A histidine sits on a loop of the target, a TonB C-terminal domain-containing protein from Alphaproteobacteria, offering both a flat ring to lean on and nitrogens for hydrogen bonding. The site around it takes in a short strand and a helical face, and the binder is a nanobody. Every structure and outcome described here is computed, and none is measured.

Target sequence: MRKGHALVGLAVLTTAVRGAAAQTPQLPLNTLNEVSAALRACWVPPPIDQSRAGMQITVQMSFRRNGELFGHPRITFESAGASDDERLAYRVAVAKMIKRCAPLPFSNALGNALAGRPFTIRLIDHRKLREAGNVP

Starting nanobody: QVQLVESGGGLVQPGGSLRLSCAASRSVSTMITVGWYRQAPGKERESVASHFKGLPARYADSVKGRFTISRDNAKNTVYLQMNSLKPEDTAVYYCTTYDLRLNSESWGQGTQVTVSS

This is the structural model for those sequences.
């Protein structure tokens, strides 16, 4: 009685060529307008069923010289008439924006000028509501 | 406002360890940032450790590798584990949080840490 095992050499070379360019090299940010644009590129409003048409939210935050968040972000404005749950959903969306974008790639000059100073950005949900259940 | 109460400070020898606790009156799971600051006599208050939920914790260079911030959501508590303590770590330590639901920043009254032989 003979047990023969054919050894089939399955050389599956999984090349871990993960997107080594998963983050496109970013040019340093040099201006406040560029900071605003970078943050808006990370902005994603809440899911539609948690949203309010035309919702506005303003956040004040500070950064370290290297573009990391410094201190607490603060919500300084929210649209009138928003419910508590709508407000929380947009505040969570702001937190996710910060998570996606921080640290920002400040140039040395911008980092020196901006470090520790308040920076303010207004974010607006321009989407149309598609569900009738979000009636005021 | 969230009420914050620090504890765990005290007198310790150089090279010793302490764990500071910061008990919150509301869930720490909704706190987007938590942090520890310290103020020594005659000096400005300085950030020691901070944690933005979902990002790595950050530390002052003077404490990096020795101090660790953490959260326990079940106990509504923020911790600062302080190892290899030095005399220059002597200060009043303050806990701070930002709660998204309340849209508010809160500070504790502080706990004294003294590192002395």
């Amino acid at each position: 009685m003979r047990k023969g095992h054919a050894l089939v050499g399955l050389a599956v070379l999984t090349t871990a060529v993960r997107g080594a360019a998963a983050q496109t090299p970013q040019l340093p940010l040099n201006t406040l307008n560029e900071v605003s644009a970078a943050l808006r590129a990370c902005w994603v409003p809440p899911p539609i069923d948690q949203s309010r048409a035309g919702m506005q939210i303003t956040v004040q935050m500070s950064f370290r010289r290297n573009g990391e968040l410094f201190g607490h972000p603060r919500i300084t404005f929210e649209s009138a008439g928003a419910s508590d749950d709508e407000r929380l959903a947009y505040r969570v969306a702001v937190a996710k924006m910060i998570k996606r974008c921080a640290p920002l790639p400040f140039s040395n000059a911008l980092g020196n000028a901006l470090a520790g100073r308040p920076f303010t950005i207004r974010l607006i949900d321009h989407r149309k509501l598609r569900e009738a259940g979000n009636v005021p | 406002q969230v009420q914050l109460v620090e504890s765990g400070g005290g007198l310790v020898q150089p090279g010793g360890s302490l764990r500071l606790s910061c008990a919150a009156s509301r869930s720490v799971s909704t706190m987007i940032t938590v942090g520890w600051y310290r103020q020594a006599p005659g000096k400005e208050r300085e950030s020691v450790a901070s944690h933005f939920k979902g990002l790595p914790a950050r530390y002052a260079d003077s404490v990096k590798g020795r101090f660790t911030i953490s959260r326990d959501n079940a106990k509504n508590t923020v911790y600062l584990q302080m190892n290899s303590l030095k005399p220059e770590d002597t200060a009043v330590y303050y806990c701070t949080t930002y709660d998204l639901r309340l849209n508010s920043e809160s500070w504790g009254q502080g706990t004294q840490v003294t590192v002395s032989s």

Numbering runs sequentially along each chain, so the histidine is the target's His72. All mutations are in the binder. Each mutant is made from and compared with the reference, the best design up to that point.

## Isoleucine at position 100

The first mutant has isoleucine in place of Leu100, a CDR3 residue that rests on the target's Arg91 and Val92 and hydrogen-bonds to Arg91 through its backbone. It ranks lower. Ile100 still touches Arg91 but loses Val92 and the hydrogen bond. The two side chains are equally hydrophobic, so branching closer to the backbone probably makes a poorer fit against the helix.

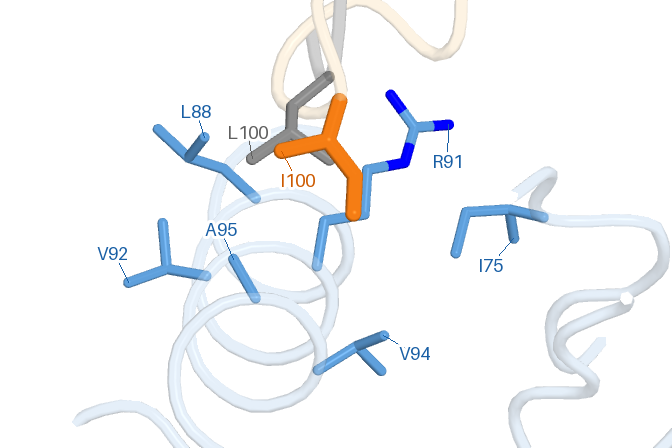
Isoleucine (orange) in place of binder Leu100 (gray), with target residues in blue, including Arg91, Val92 and Ala95. The close-ups each come from a single predicted structure, whose polar contacts are dashed; the discussion ignores those that don't recur across predictions.

## Phenylalanine at position 101

Next along CDR3, phenylalanine goes in place of Arg101, whose backbone also hydrogen-bonds to the target's Arg91. Predicted binding is greatly reduced, and the mutant cannot be placed reliably on the target. Phenylalanine could in principle make the same backbone bond, so the loop may need a flexible or polar side chain here.

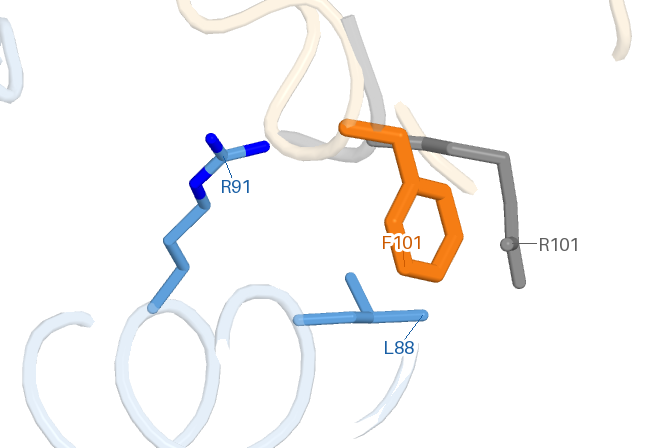
Phenylalanine in place of binder Arg101, overlaid on the earlier pose near target Leu88 and Arg91.

## Histidine at position 34

Val34 in CDR1 has no lasting contact with the target. With histidine in its place, the mutant ranks higher and becomes the reference. His34 makes no steady contact either, but binder Thr30 now meets target Leu88, Tyr98 bonds to the backbone of target Pro73, and Arg58 shifts its packing from target Glu68 to Arg64. Any benefit is presumably indirect.

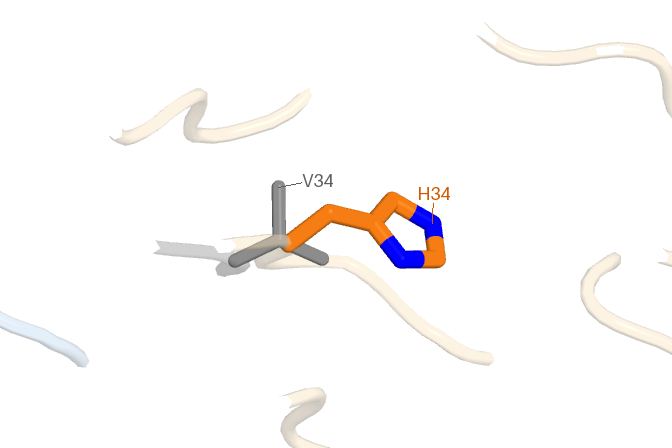
Histidine in place of binder Val34, with no target residue near enough to draw.

## Leucine at position 52

This mutant carries leucine in place of Phe52, whose CDR2 ring lies against the target's Leu69, Pro73, Ala95 and Ile98. Predicted binding is reduced. Leu52 gives up that nonpolar patch and touches only target Lys99. New hydrogen bonds elsewhere do not compensate, suggesting that the broad ring is needed to span loop and helix.

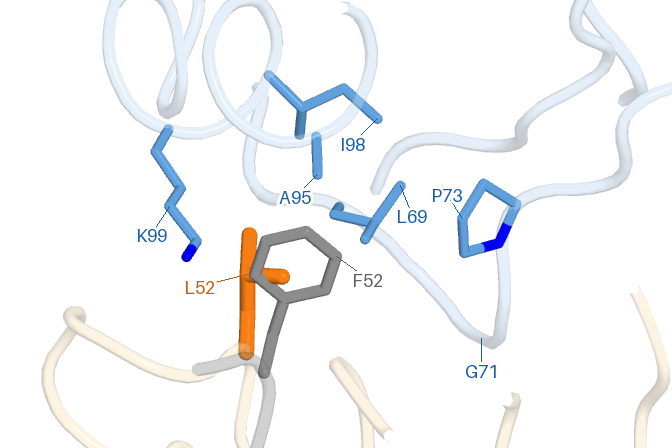
Leucine in place of binder Phe52, among target Leu69, Pro73, Ala95, Ile98 and Lys99.

## Tyrosine at 58 and methionine at 100

Two mutations come together: tyrosine in place of Arg58 and methionine in place of Leu100. Arg58, in CDR2, forms a salt bridge with target Glu68 while lying against the like-charged Arg64; Leu100 rests on target Arg91 and Val92. The pair ranks lower. Met100 preserves leucine's contacts, whereas Tyr58 keeps only the packing on Arg64. The lost salt bridge may contribute, but the two effects cannot be separated.

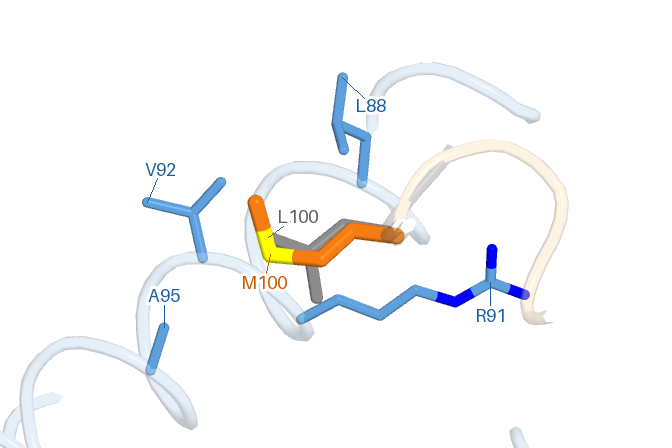
Methionine in place of binder Leu100, beside target Leu88, Arg91, Val92 and Ala95.

## Aspartate at position 58

Aspartate in place of Arg58 reverses the charge facing the target's Arg64 and Glu68. This mutant ranks far lower. Asp58 gains a salt bridge with Arg64 but sits close to the negative Glu68. With both charges present on the target, reversal trades one repulsion for another, and the short carboxylate is probably less able than arginine to move away.

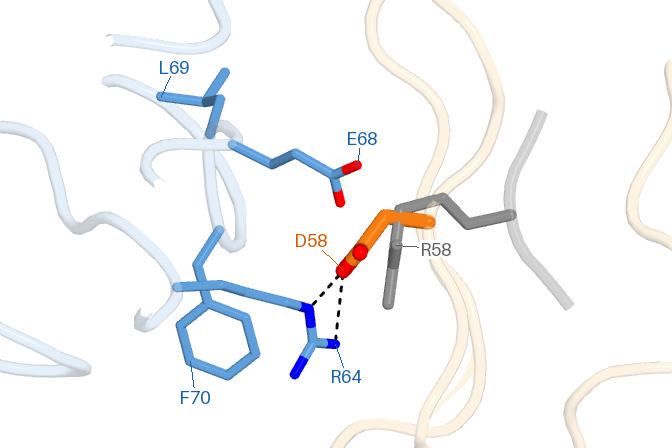
Aspartate in place of binder Arg58, near target Arg64, Glu68, Leu69 and Phe70.

## Asparagine at 58 and glutamate at 104

Here asparagine goes in place of Arg58, again beside target Arg64 and Glu68, and glutamate in place of Ser104, a CDR3 residue with no stable target contact. Predicted binding is improved, and both mutations pass into the reference.

Asn58 hydrogen-bonds to Arg64 and the backbone of target Leu69, and packs against Arg64 and Glu68. Binder Ser47 also reaches target Phe70. A neutral amide can donate and accept hydrogen bonds without repelling either charge, which plausibly suits this spot. Glu104 makes no steady contact, but neither mutation is tested alone, so the credit belongs to the pair.

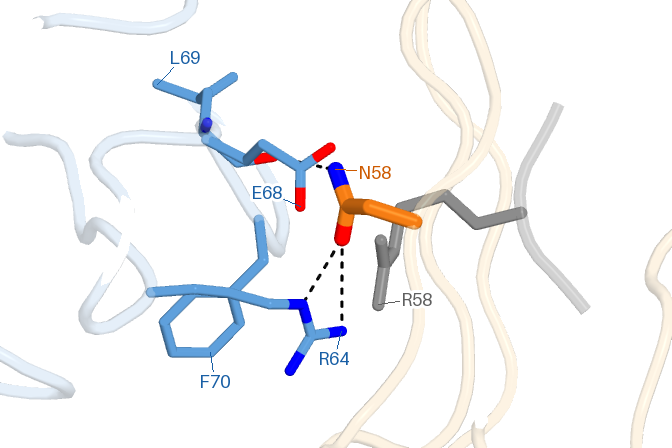
Asparagine in place of binder Arg58, near target Arg64, Glu68, Leu69 and Phe70.

## Asparagine at position 100

With asparagine in place of Leu100, an amide takes over from the hydrocarbon lying on target Arg91 and Val92. The mutant falls far down the ranking and yields no dependable pose. Asparagine resembles leucine in outline, so polarity is the likely problem: valine and the stem of arginine offer an amide little in return for shedding its water.

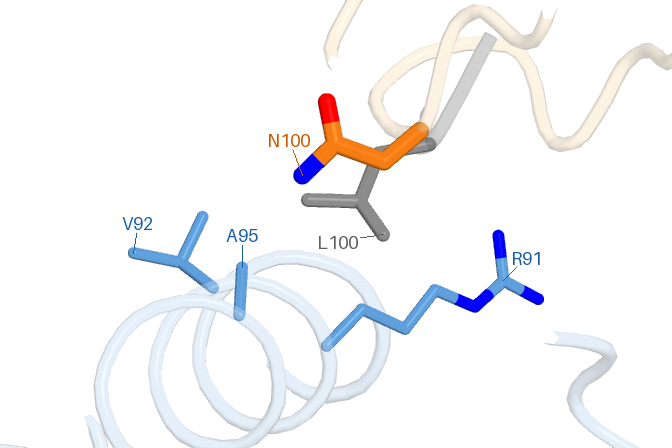
Asparagine in place of binder Leu100, overlaid on the earlier pose near target Arg91, Val92 and Ala95.

## Arginine at position 54

Gly54 in CDR2 only grazes the target's Lys99. Arginine in its place sharply reduces predicted binding, leaving the nanobody's position uncertain. A bulky positive group may be unwelcome beside lysine, or the loop may need a backbone shape that glycine adopts most easily.

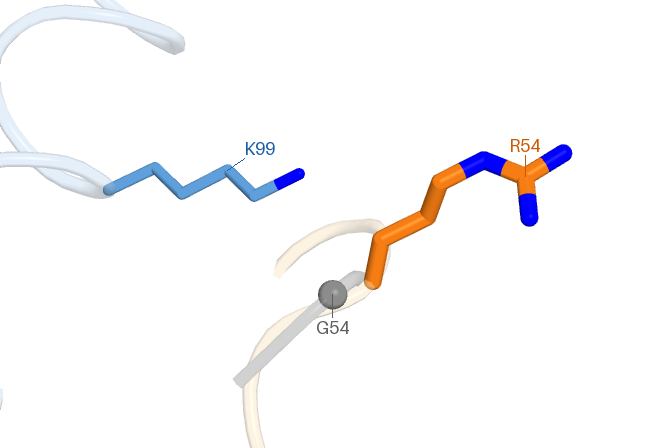
Arginine in place of binder Gly54, with target Lys99.

## Valine at position 52

Valine goes in place of Phe52, which in this reference covers target Leu69, Pro73, Ala95, Ile98 and Lys99. The result ranks far lower. The pose shifts, Val52 touches only Ala95, Lys96 and Lys99, and binder Asn58 loses target Arg64. As with leucine, a smaller side chain seems unable to bridge loop and helix.

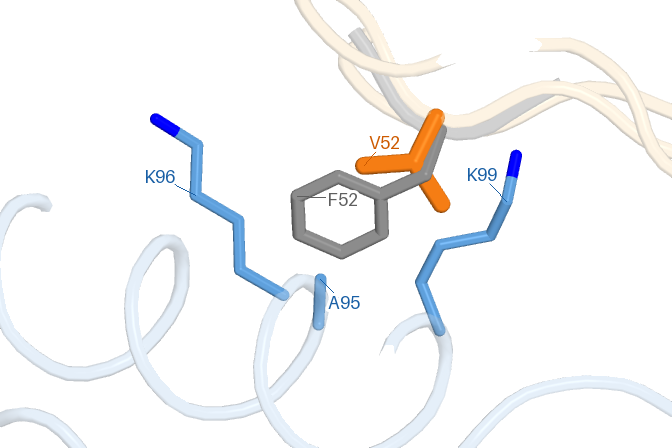
Valine in place of binder Phe52, with the old binder overlaid on the new pose near target Ala95, Lys96 and Lys99.

## Threonine at position 98

The ring of Tyr98 in CDR3 lies against the target's His72 and Pro73. With threonine in its place, predicted binding drops steeply and no convincing complex emerges. Threonine retains a hydroxyl, but probably lacks the reach and flat surface needed to cover those two rings.

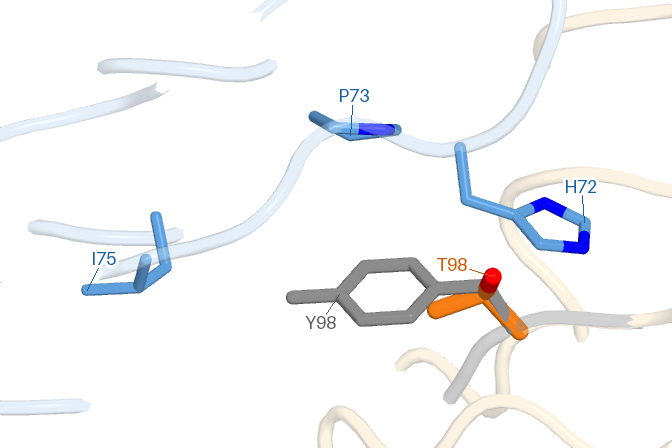
Threonine in place of binder Tyr98, overlaid on the earlier pose near target His72, Pro73 and Ile75.

## Glycine at position 96

Glycine in place of Thr96 removes a CDR3 side chain that both touches and hydrogen-bonds to target His72. The mutant ranks lower. Gly96 has no lasting target contact, and binder Ser47 leaves target Phe70. The histidine's loss of a polar partner is the simplest explanation, though added backbone freedom may also count.

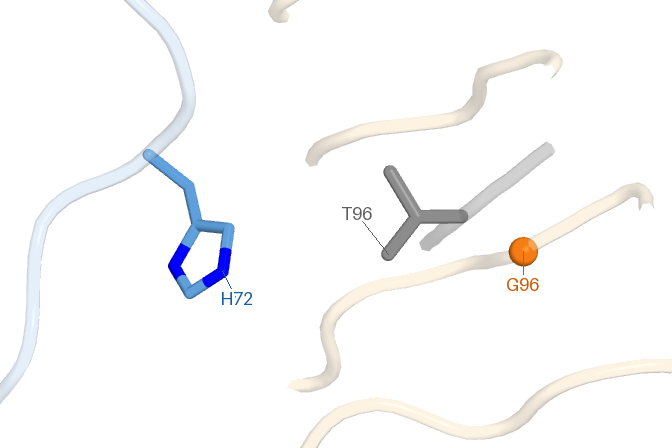
Glycine in place of binder Thr96, beside target His72.

## Valine at position 34

Valine in place of His34, which has no steady target contact, restores the starting residue in CDR1. Predicted binding is improved, and this mutant becomes the reference.

Val34 likewise stays clear of the target. Binder Tyr98 gains a hydrogen bond to the backbone of target Ile75, and Leu100 moves onto target Ile75 and Ala95, giving up Val92 and its backbone bond to Arg91. Since the opposite swap also ranked higher, the preference may depend on the intervening mutations at 58 and 104, or reflect variation in the predictions.

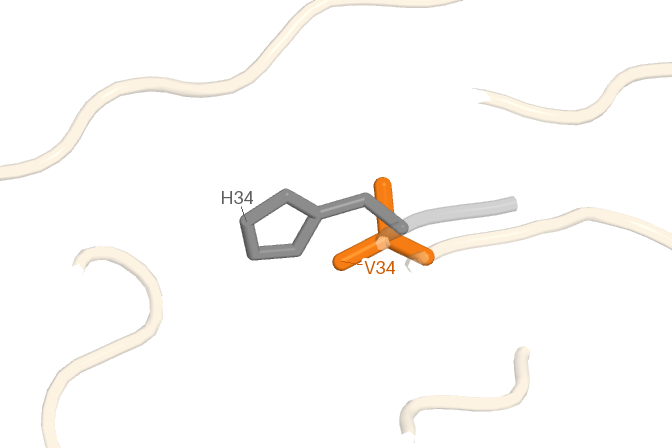
Valine in place of binder His34, with no target residue near enough to draw.

## Leucine at position 97

This mutant has leucine in place of Thr97, a CDR3 residue that merely brushes target His72. It ranks far lower. Leu97 makes no steady contact, while binder Thr33 loses its hydrogen bond to His72, Ser47 its bond to target Arg64, and Ser50 its contact with target Phe70. The larger side chain may disturb how the binder's loops sit together.

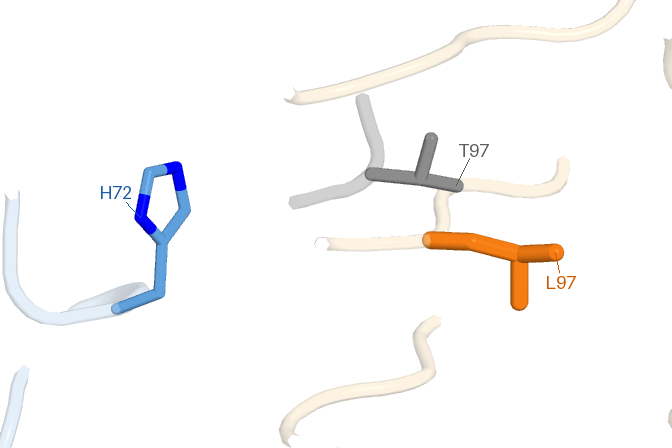
Leucine in place of binder Thr97, near target His72.

## Leucine at position 59

Tyr59 in CDR2 makes only glancing contact with target Arg64. Leucine in its place reduces predicted binding. Leu59 is just as peripheral, but neighbouring Asn58 loses its bond to the backbone of target Leu69 and exchanges packing on Glu68 for a hydrogen bond. Binder Ser50 also leaves target Phe70. Tyrosine may therefore help by holding CDR2 in position.

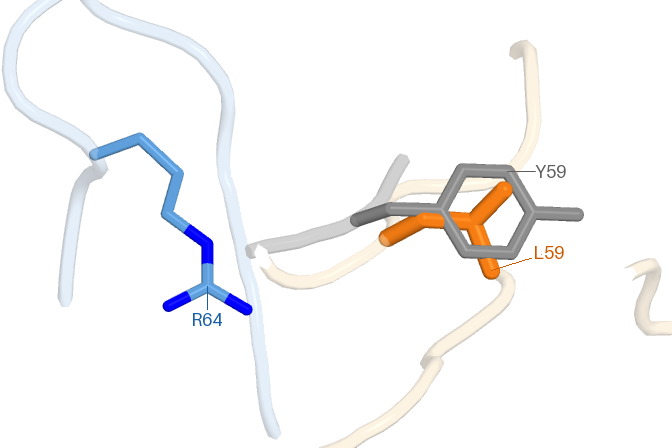
Leucine in place of binder Tyr59, near target Arg64.

## What the target favors

The best design overall carries asparagine in place of Arg58 and glutamate in place of Ser104, with Val34 restored. It ranks far higher than the start, and its interface is predicted with confidence.

Final nanobody: QVQLVESGGGLVQPGGSLRLSCAASRSVSTMITVGWYRQAPGKERESVASHFKGLPANYADSVKGRFTISRDNAKNTVYLQMNSLKPEDTAVYYCTTYDLRLNEESWGQGTQVTVSS

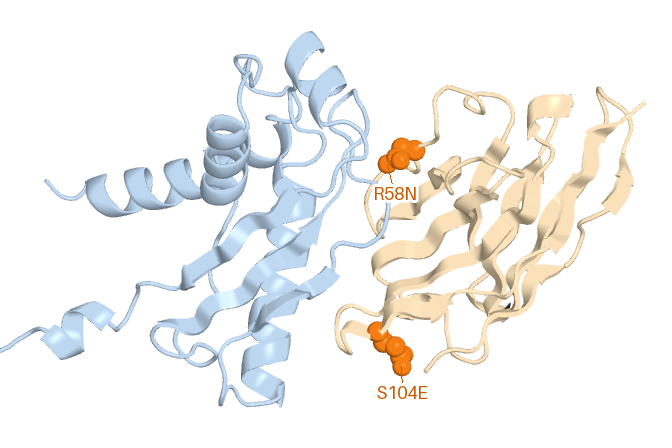
The final complex, with the target pale blue, the binder pale orange and the side chains that differ from the start as orange spheres.

The predictions favor an aromatic ring at binder position 52 against the target's Ala95, Ile98 and Lys99, and another at 98 over His72 and Pro73. Leucine is the preferred shape at 100, against target Ile75, Arg91 and Ala95, with arginine beside it at 101. Target His72 is served by hydrogen bonds from binder Thr33 and Thr96. Facing target Arg64 and Glu68, a neutral amide at 58 fares best, although it is seen only together with Glu104. Binder Asp61 and Glu105 form salt bridges with target Arg65 and Arg74, but neither is varied.

The predictions disfavor shrinking either ring, stripping the side chain from 96, or placing aspartate at 58, asparagine at 100 or phenylalanine at 101. They also favor keeping Gly54, Tyr59 and Thr97, which hardly meet the target yet each lose ground with the one replacement tried.